Q: The target is a bacterial autotransporter adhesin family protein.

Target sequence: MSKYGFDIINGEEVPQLVITENYEIIGKHLGTVHVEKGTLFIKGELSGTLVIYEGASVVINTGGKQSGTVSVYEGATIQIKGKLSGTSTIHSGAEIIIEENAEMTGTTTNNGLIIIRGVFSGATSGNGEFRVEGNGYIKEPIIRDGVYYYV

Starting nanobody: QVQLVESGGGLVQAGGSLRLSCAASGRTFSLDHIGWFRQAPGKEREFVAAIYGPRKITYYADSVKGRFTISRDNAKNTVYLQMNSLKPEDTAVYYCAASLEYYGGRLRPESFDYWGQGTQVTVSS

Structure prediction before any mutation:
């Protein structure tokens, strides 16, 4: 029985994955992943909710992808060498690093630190810092008829 | 229409710290897009750090990264530059500058519309 319960995937209950030591997602994983300790390496695709707790970390490798919802708690980190998309919440004391040639998109609530060496885009809220380094940049939206377009 | 006033400069020993302030005066209270520049005698004005709001987007010159921190107090409409581990080569007149618009990564002096009069920072060895 999963500590955090079950997801419903294709009509079936699937236990949520709990990471307590170094672990690799090489193929495609559907569902919720909790990273409590160690480092999760995403070499393939994670589609679902990703929760990263204090002291834990995630590396999205080159060619890897996370899509869905991400929560990064105080003392936790994500290093993005591939792509992250969807809805993200970075809590105070948490950190995301977008490496050169990496991309983070979607809707982001940032109350921590996002270091941008690659490309960041999407709607933002929160009081956290976006620190641009090297050749990193933030794509700004285009507003047409009251609608935001992220190019 | 925006008037910028720097403060906090002075003489400090190498390895010491200073905090510079940039406050808006006059009609406007928005300091959404503020950069710090410096100019040493005989040198061109160079970029130091910038903060763009409302998302708190920050940039640092490589020469100050890890030593300087830019921050903003929205309640006081003031931007700060915390300078730690100061070196003699940090000696310069420091200027704050404001831009009316943000177009990501525009760190050149020509991209800033308003300038303060500067505050001297001198770091002795």
């Amino acid at each position: 029985m999963s500590k955090y319960g079950f997801d419903i995937i294709n009509g079936e209950e699937v236990p949520q994955l709990v990471i307590t030591e170094n672990y690799e997602i090489i193929g495609k994983h559907l569902g919720t992943v909790h990273v409590e300790k160690g480092t999760l390496f995403i070499k393939g695709e994670l589609s679902g909710t990703l929760v990263i707790y204090e002291g834990a970390s995630v590396v999205i490798n080159t060619g890897g992808k996370q899509s869905g919802t991400v929560s990064v708690y105080e003392g936790a980190t994500i290093q993005i060498k591939g792509k992250l998309s969807g809805t993200s919440t970075i809590h105070s004391g948490a950190e995301i690093i977008i490496e050169e040639n990496a991309e983070m998109t979607g809707t982001t609530t940032n109350n921590g630190l996002i270091i941008i060496r690659g490309v960041f885009s999407g709607a933002t809220s929160g009081n956290g810092e976006f620190r641009v380094e090297g050749n990193g940049y933030i794509k700004e939206p285009i507003i047409r008829d009251g609608v935001y377009y992220y190019v | 229409q925006v008037q910028l006033v720097e403060s906090g400069g002075g003489l400090v020993q190498a390895g010491g710290s200073l905090r510079l302030s940039c406050a808006a005066s006059g009609r406007t209270f928005s300091l959404d897009h503020i950069g710090w520049f410096r100019q040493a005698p005989g040198k061109e004005r160079e970029f130091v750090a910038a903060i763009y709001g409302p998302r708190k987007i920050t940039y640092y010159a490589d020469s100050v990264k890890g030593r300087f921190t830019i921050s903003r107090d929205n309640a006081k409409n003031t931007v700060y530059l915390q300078m730690n581990s100061l070196k003699p080569e940090d000696t310069a007149v420091y200027y704050c500058a404001a831009s009316l618009e943000y177009y990501g990564g525009r760190l050149r002096p020509e991209s800033f519309d308003y300038w303060g009069q500067g505050t001297q920072v001198t770091v002795s060895s």

A: All structures and binding effects here are computed rather than measured, and may be mistaken.

Q: Numbering each chain sequentially, what does T58K/Y59V/Y102I do to the nanobody? In CDR2, Thr58 hydrogen-bonds to the target's Glu129 and pairs backbones with its Phe130 and Val132, while Tyr59 rests on Val132. Tyr102 in CDR3 lies against the target's Glu140.

A: The mutant ranks lower than the starting design, which remains the template for further mutations. No reliable pose emerges. Threonine suits strand pairing, so losing it may hurt, but any of the three changes could be responsible.

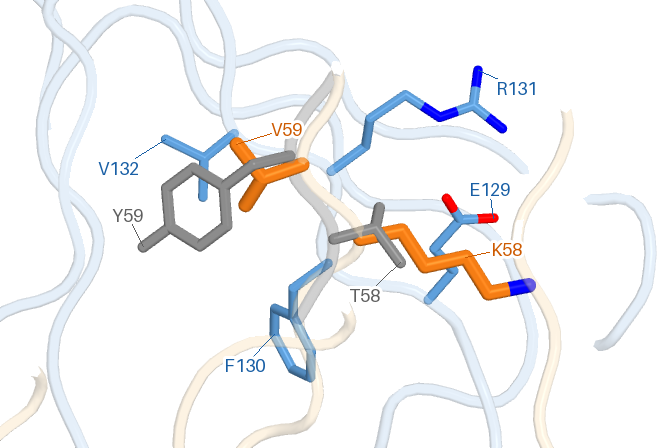
T58K/Y59V on the template's pose by Glu129 to Val132, with old side chains gray, new ones orange and target residues blue. Dashes in these pictures mark polar contacts in a single prediction; the description keeps to bonds found in a majority of the models.

Q: What about R55Q/K56R/I57K/Y59W, all in CDR2? Arg55 touches the target's Thr124 and Phe130 and forms a salt bridge with Glu140. Lys56 lies against Glu129 and pairs backbones with Phe130, Ile57 meets Ile138, and Tyr59 meets Val132.

A: The calculation disfavors it and cannot place it confidently. Removing a salt bridge and putting a charge against the target's nonpolar Ile138 are both plausible costs.

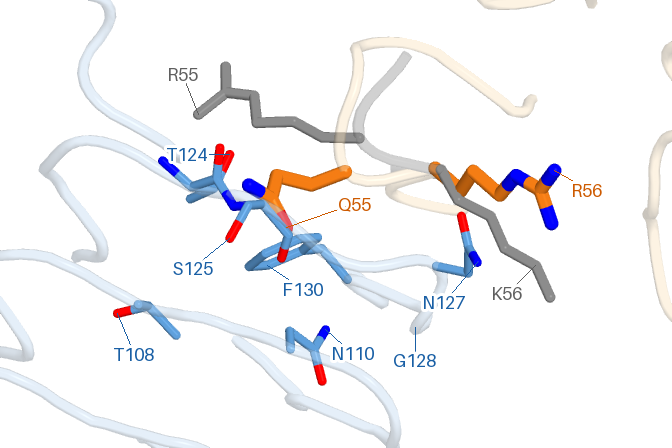
R55Q/K56R on the template's pose, near the target's Thr124, Gly128 and Phe130.

Q: And I57P/Y59W/Y102R, replacing the side chains that meet the target's Ile138, Val132 and Glu140, respectively?

A: It is predicted to bind more weakly, with no dependable pose. Arginine could complement Glu140, but proline may distort the CDR2 strand; their effects cannot be separated.

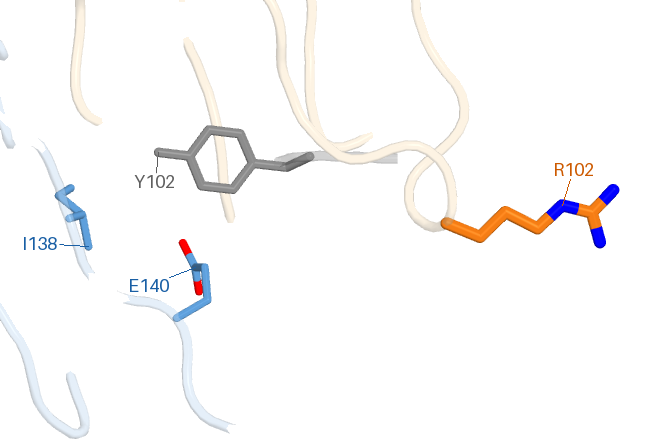
Y102R on the template's pose, beside the target's Ile138 and Glu140.

Q: How does K56H fare alone, given that Lys56 lies against the target's Glu129 and pairs backbones with Phe130?

A: It ranks lower, and its placement is uncertain. In this template, a long, positive side chain may suit the acidic neighbor better than mostly neutral histidine.

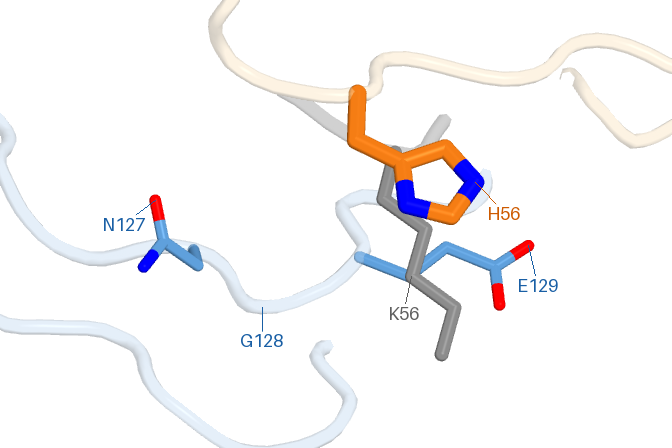
K56H near the target's Asn127, Gly128 and Glu129.

Q: Tyr103 in CDR3 has no lasting contact with the target. What does Y103H do?

A: The calculation favors it, and it becomes the template. His103 makes no lasting contact either, so the contacts do not explain the gain.

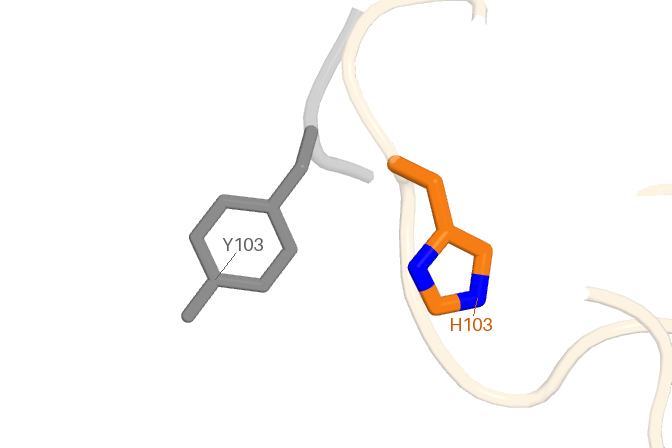
Y103H, with no target residue near enough to draw.

Q: What about D32K/I34M/R106P? Asp32 and Ile34 in CDR1 and Arg106 in CDR3 all lack steady target contacts.

A: This mutant ranks far higher and is carried forward. The pose shifts: Lys32 forms a salt bridge with the target's Glu140, while Arg55 loses its own. The nanobody's Tyr52 now hydrogen-bonds to Glu140 and rests against it and Pro141. Pro106 grazes the target's Gly134 to Gly136, and Met34 makes no steady contact. Charge complementarity and a stiffer CDR3 may both help, though no mutation can be credited individually.

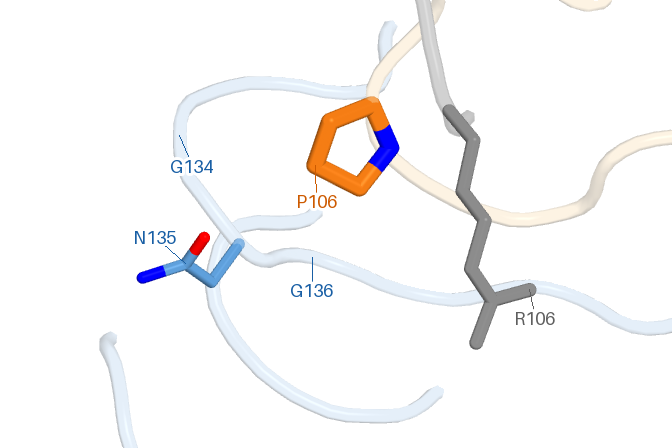
R106P near the target's Gly134, Asn135 and Gly136, with the old binder laid onto the new pose.

Q: Tyr102 now hydrogen-bonds to the backbone of the target's Ile138 and lies along Ile138, Lys139 and Glu140. How does Y102W compare?

A: It ranks about level, so the template keeps tyrosine. Trp102 retains the hydrogen bond and covers Lys139 to Pro141, and Ile57 reaches the target's Tyr150. However, Lys32 and Tyr52 lose some contact with Glu140, so gains and losses may cancel.

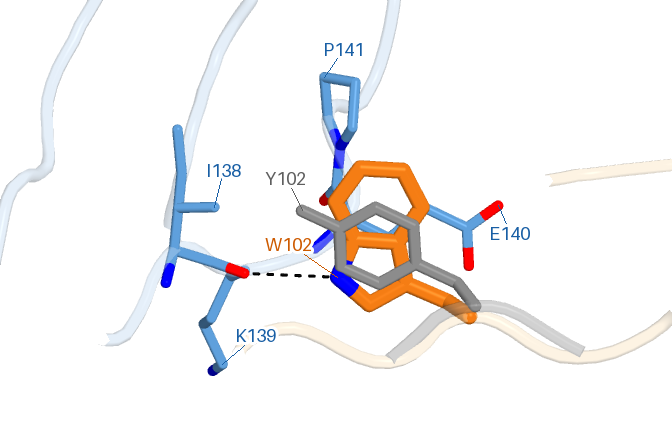
Y102W beside the target's Ile138 to Pro141.

Q: What happens with P54N/I57S/Y59D/G104S? Pro54's backbone hydrogen-bonds to the target's Tyr148, Ile57 and Tyr59 cover Ile138 and Val132, and Gly104 in CDR3 pairs backbones with Ile138.

A: It is predicted to bind much more weakly, and no trustworthy pose appears. Small polar replacements probably leave the target's nonpolar side chains uncovered, although the two loop changes could matter too.

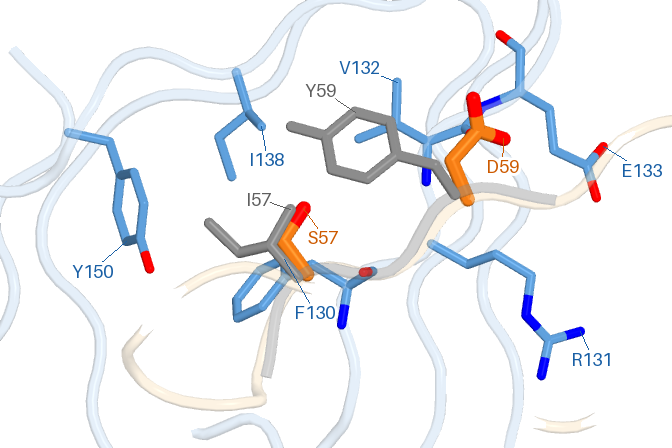
I57S/Y59D on the template's pose, near the target's Phe130, Val132, Ile138 and Tyr150.

Q: And Y52L? Tyr52 in CDR2 hydrogen-bonds to the target's Glu140 and sits against it and Pro141.

A: The calculation strongly disfavors it and finds no convincing pose. Leucine lacks both the hydroxyl and the flat ring, which suggests that at least one matters here.

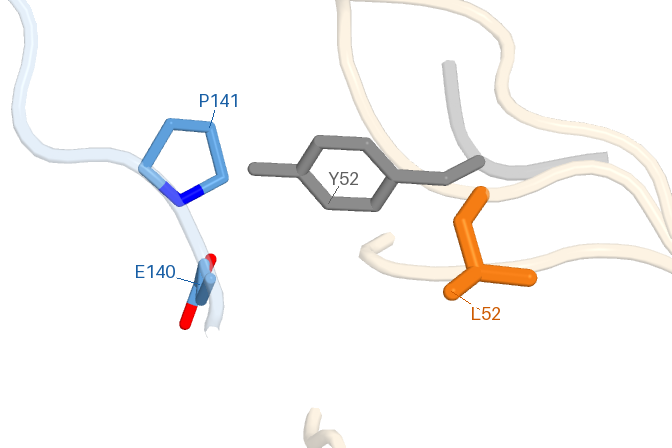
Y52L on the template's pose, by the target's Glu140 and Pro141.

Q: What about K56H/T58K/P106L? Lys56 now forms a salt bridge with the target's Glu129, Thr58 hydrogen-bonds to that same residue, and both pair with the target's backbone. Pro106 brushes Gly134 to Gly136.

A: The mutant ranks far lower, without a reliable pose. Altering both partners of Glu129 may unsettle the paired strand, and losing proline may loosen CDR3.

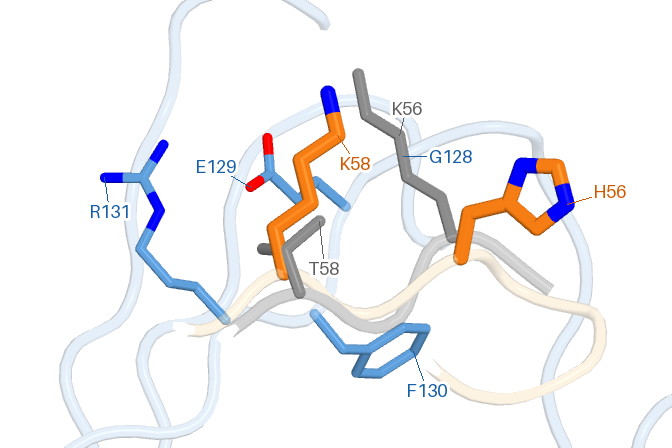
K56H/T58K on the template's pose, along the target's Gly128 to Arg131.

Q: What does K56E do, reversing the charge of the lysine bridged to the target's Glu129?

A: Predicted binding is much weaker, and the pose is unresolved. Repulsion between neighboring glutamates is the likely reason.

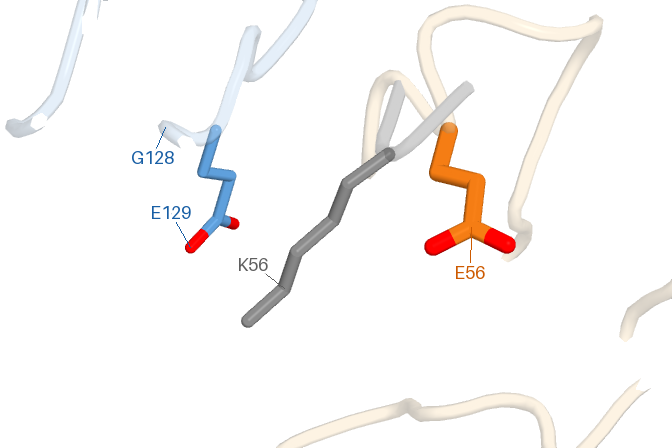
K56E on the template's pose, next to the target's Gly128 and Glu129.

Q: How about F29D/G53L/K56H/Y102W? Phe29 in CDR1 and Gly53 in CDR2 have no steady target contacts. Lys56 bridges to the target's Glu129, and Tyr102 lies along Ile138 to Glu140.

A: It ranks higher and becomes the template. His56 gives up the salt bridge but rests against Gly128 and Glu129, still pairing with Phe130. Trp102 spreads across Ile138 to Pro141 and Tyr150, which Ile57 also reaches. In the framework, Tyr60 pairs backbones with the target's Val132, and Asp62 hydrogen-bonds to the Gly134 backbone. Lys32 loses Glu140, Tyr52 loses its hydrogen bond, and Asp29 and Leu53 make no steady contact.

Longer strand pairing and broader packing may explain the gain. Neither K56H nor Y102W helps alone in earlier templates, so context appears to matter.

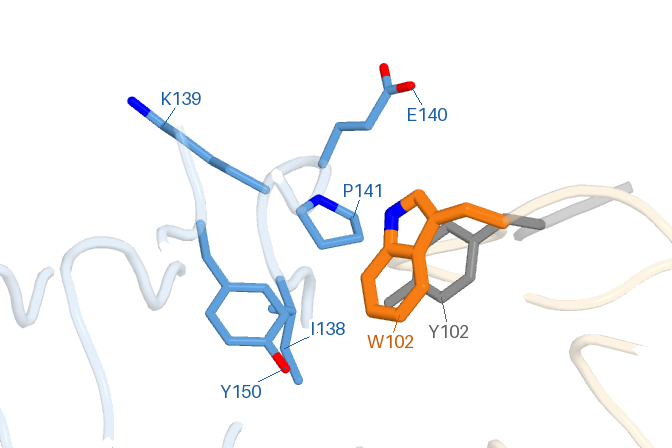
Y102W against the target's Ile138 to Pro141 and Tyr150.

Q: What does Y52G/I57N/G105A/P106N do? Tyr52 now grazes the target's Pro141, Tyr148 and Tyr150, while Ile57 nestles against Phe130, Ile138 and Tyr150. In CDR3, Gly105 skims Gly136 and Tyr137, and Pro106 rests on Asn135.

A: It is heavily disfavored by the calculation, with no settled pose. Polar asparagine seems poorly suited to Ile57's hydrophobic surroundings, though the lost ring and altered CDR3 may contribute.

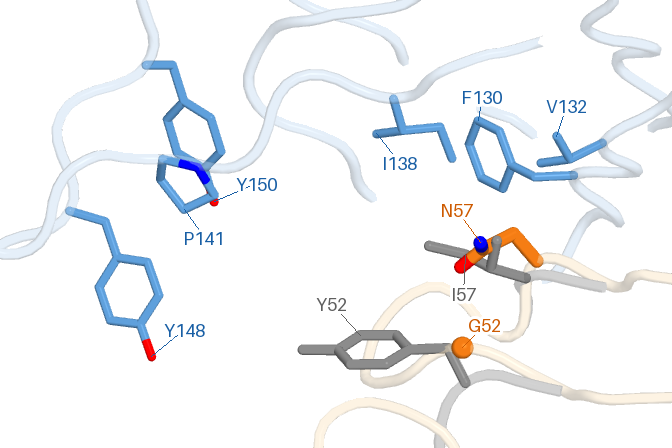
Y52G/I57N near the target's Phe130, Ile138, Pro141 and Tyr150.

Q: And T58E/G105T/P106G? Thr58 hydrogen-bonds to the target's Glu129 and pairs with Phe130 and Val132; Gly105 and Pro106 lie along Asn135 to Tyr137.

A: It ranks much lower and cannot be placed with confidence. Glu58 would bring a like charge near Glu129, and the other mutations could reshape CDR3.

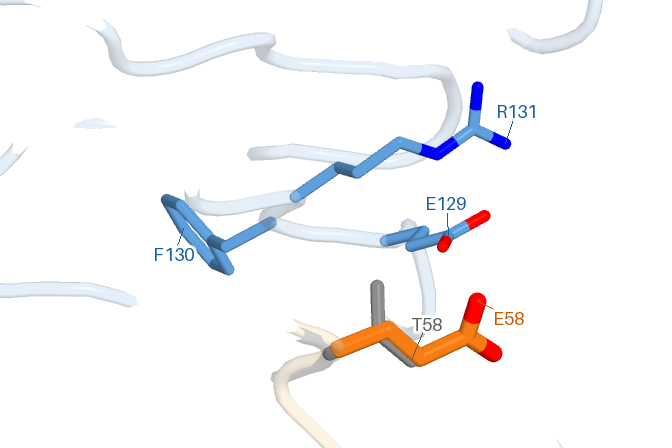
T58E on the template's pose, by the target's Glu129, Phe130 and Arg131.

Q: Tyr59 rests on the target's Val132. What about Y59L?

A: It is predicted to bind far more weakly. Leu59 touches both Phe130 and Val132, but the pose shifts. Lys32 regains its bridge to Glu140, and Tyr52 and Ile57 find new contacts, while His56 loses its packing and its backbone pairing with Phe130. Tyrosine may therefore help keep the strand aligned.

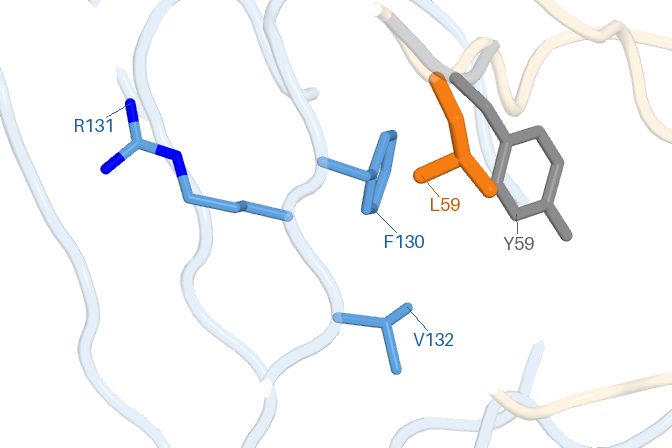
Y59L near the target's Phe130 to Val132, with the old binder laid onto the new pose.

Q: Which design comes out best overall?

A: The one carrying F29D/D32K/I34M/G53L/K56H/Y102W/Y103H/R106P. It ranks far above the start, with a confidently predicted interface.

Final nanobody: QVQLVESGGGLVQAGGSLRLSCAASGRTDSLKHMGWFRQAPGKEREFVAAIYLPRHITYYADSVKGRFTISRDNAKNTVYLQMNSLKPEDTAVYYCAASLEWHGGPLRPESFDYWGQGTQVTVSS

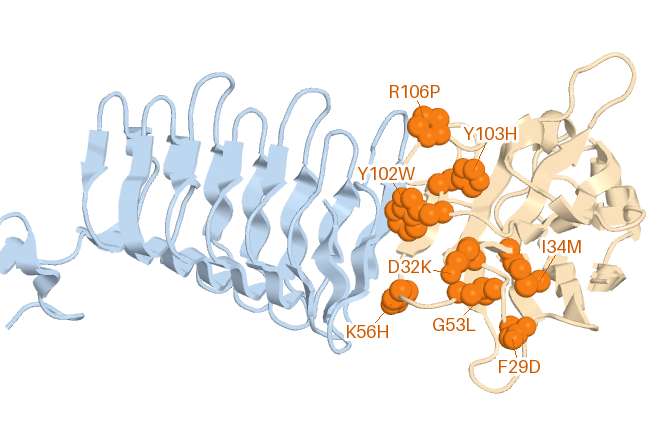
The final complex, with the target pale blue, the binder pale orange and mutated side chains as orange spheres.

Q: What does this target want from a binder?

A: The predictions favor a strand, running from CDR2 into the framework, whose residues 56, 58 and 60 pair with the backbone of the target's Phe130 and Val132. Along it, they favor lysine or, depending on context, histidine at 56, hydrophobic Ile57 against Phe130, Ile138 and Tyr150, Thr58 hydrogen-bonding to Glu129, and Tyr59 over Val132. The nanobody's Arg55 and Lys65 add polar contacts with Thr124 and Glu133.

In CDR3, the favored designs place a large aromatic at 102 along the target's Ile138 to Pro141, pair Gly104 with Ile138, and set Pro106 by Asn135. Single mutations argue against an acid at 56 and leucine at 52 or 59. Less certainly, since they appear only in combinations, the predictions also discourage polar residues or proline at 57 and charged ones at 58.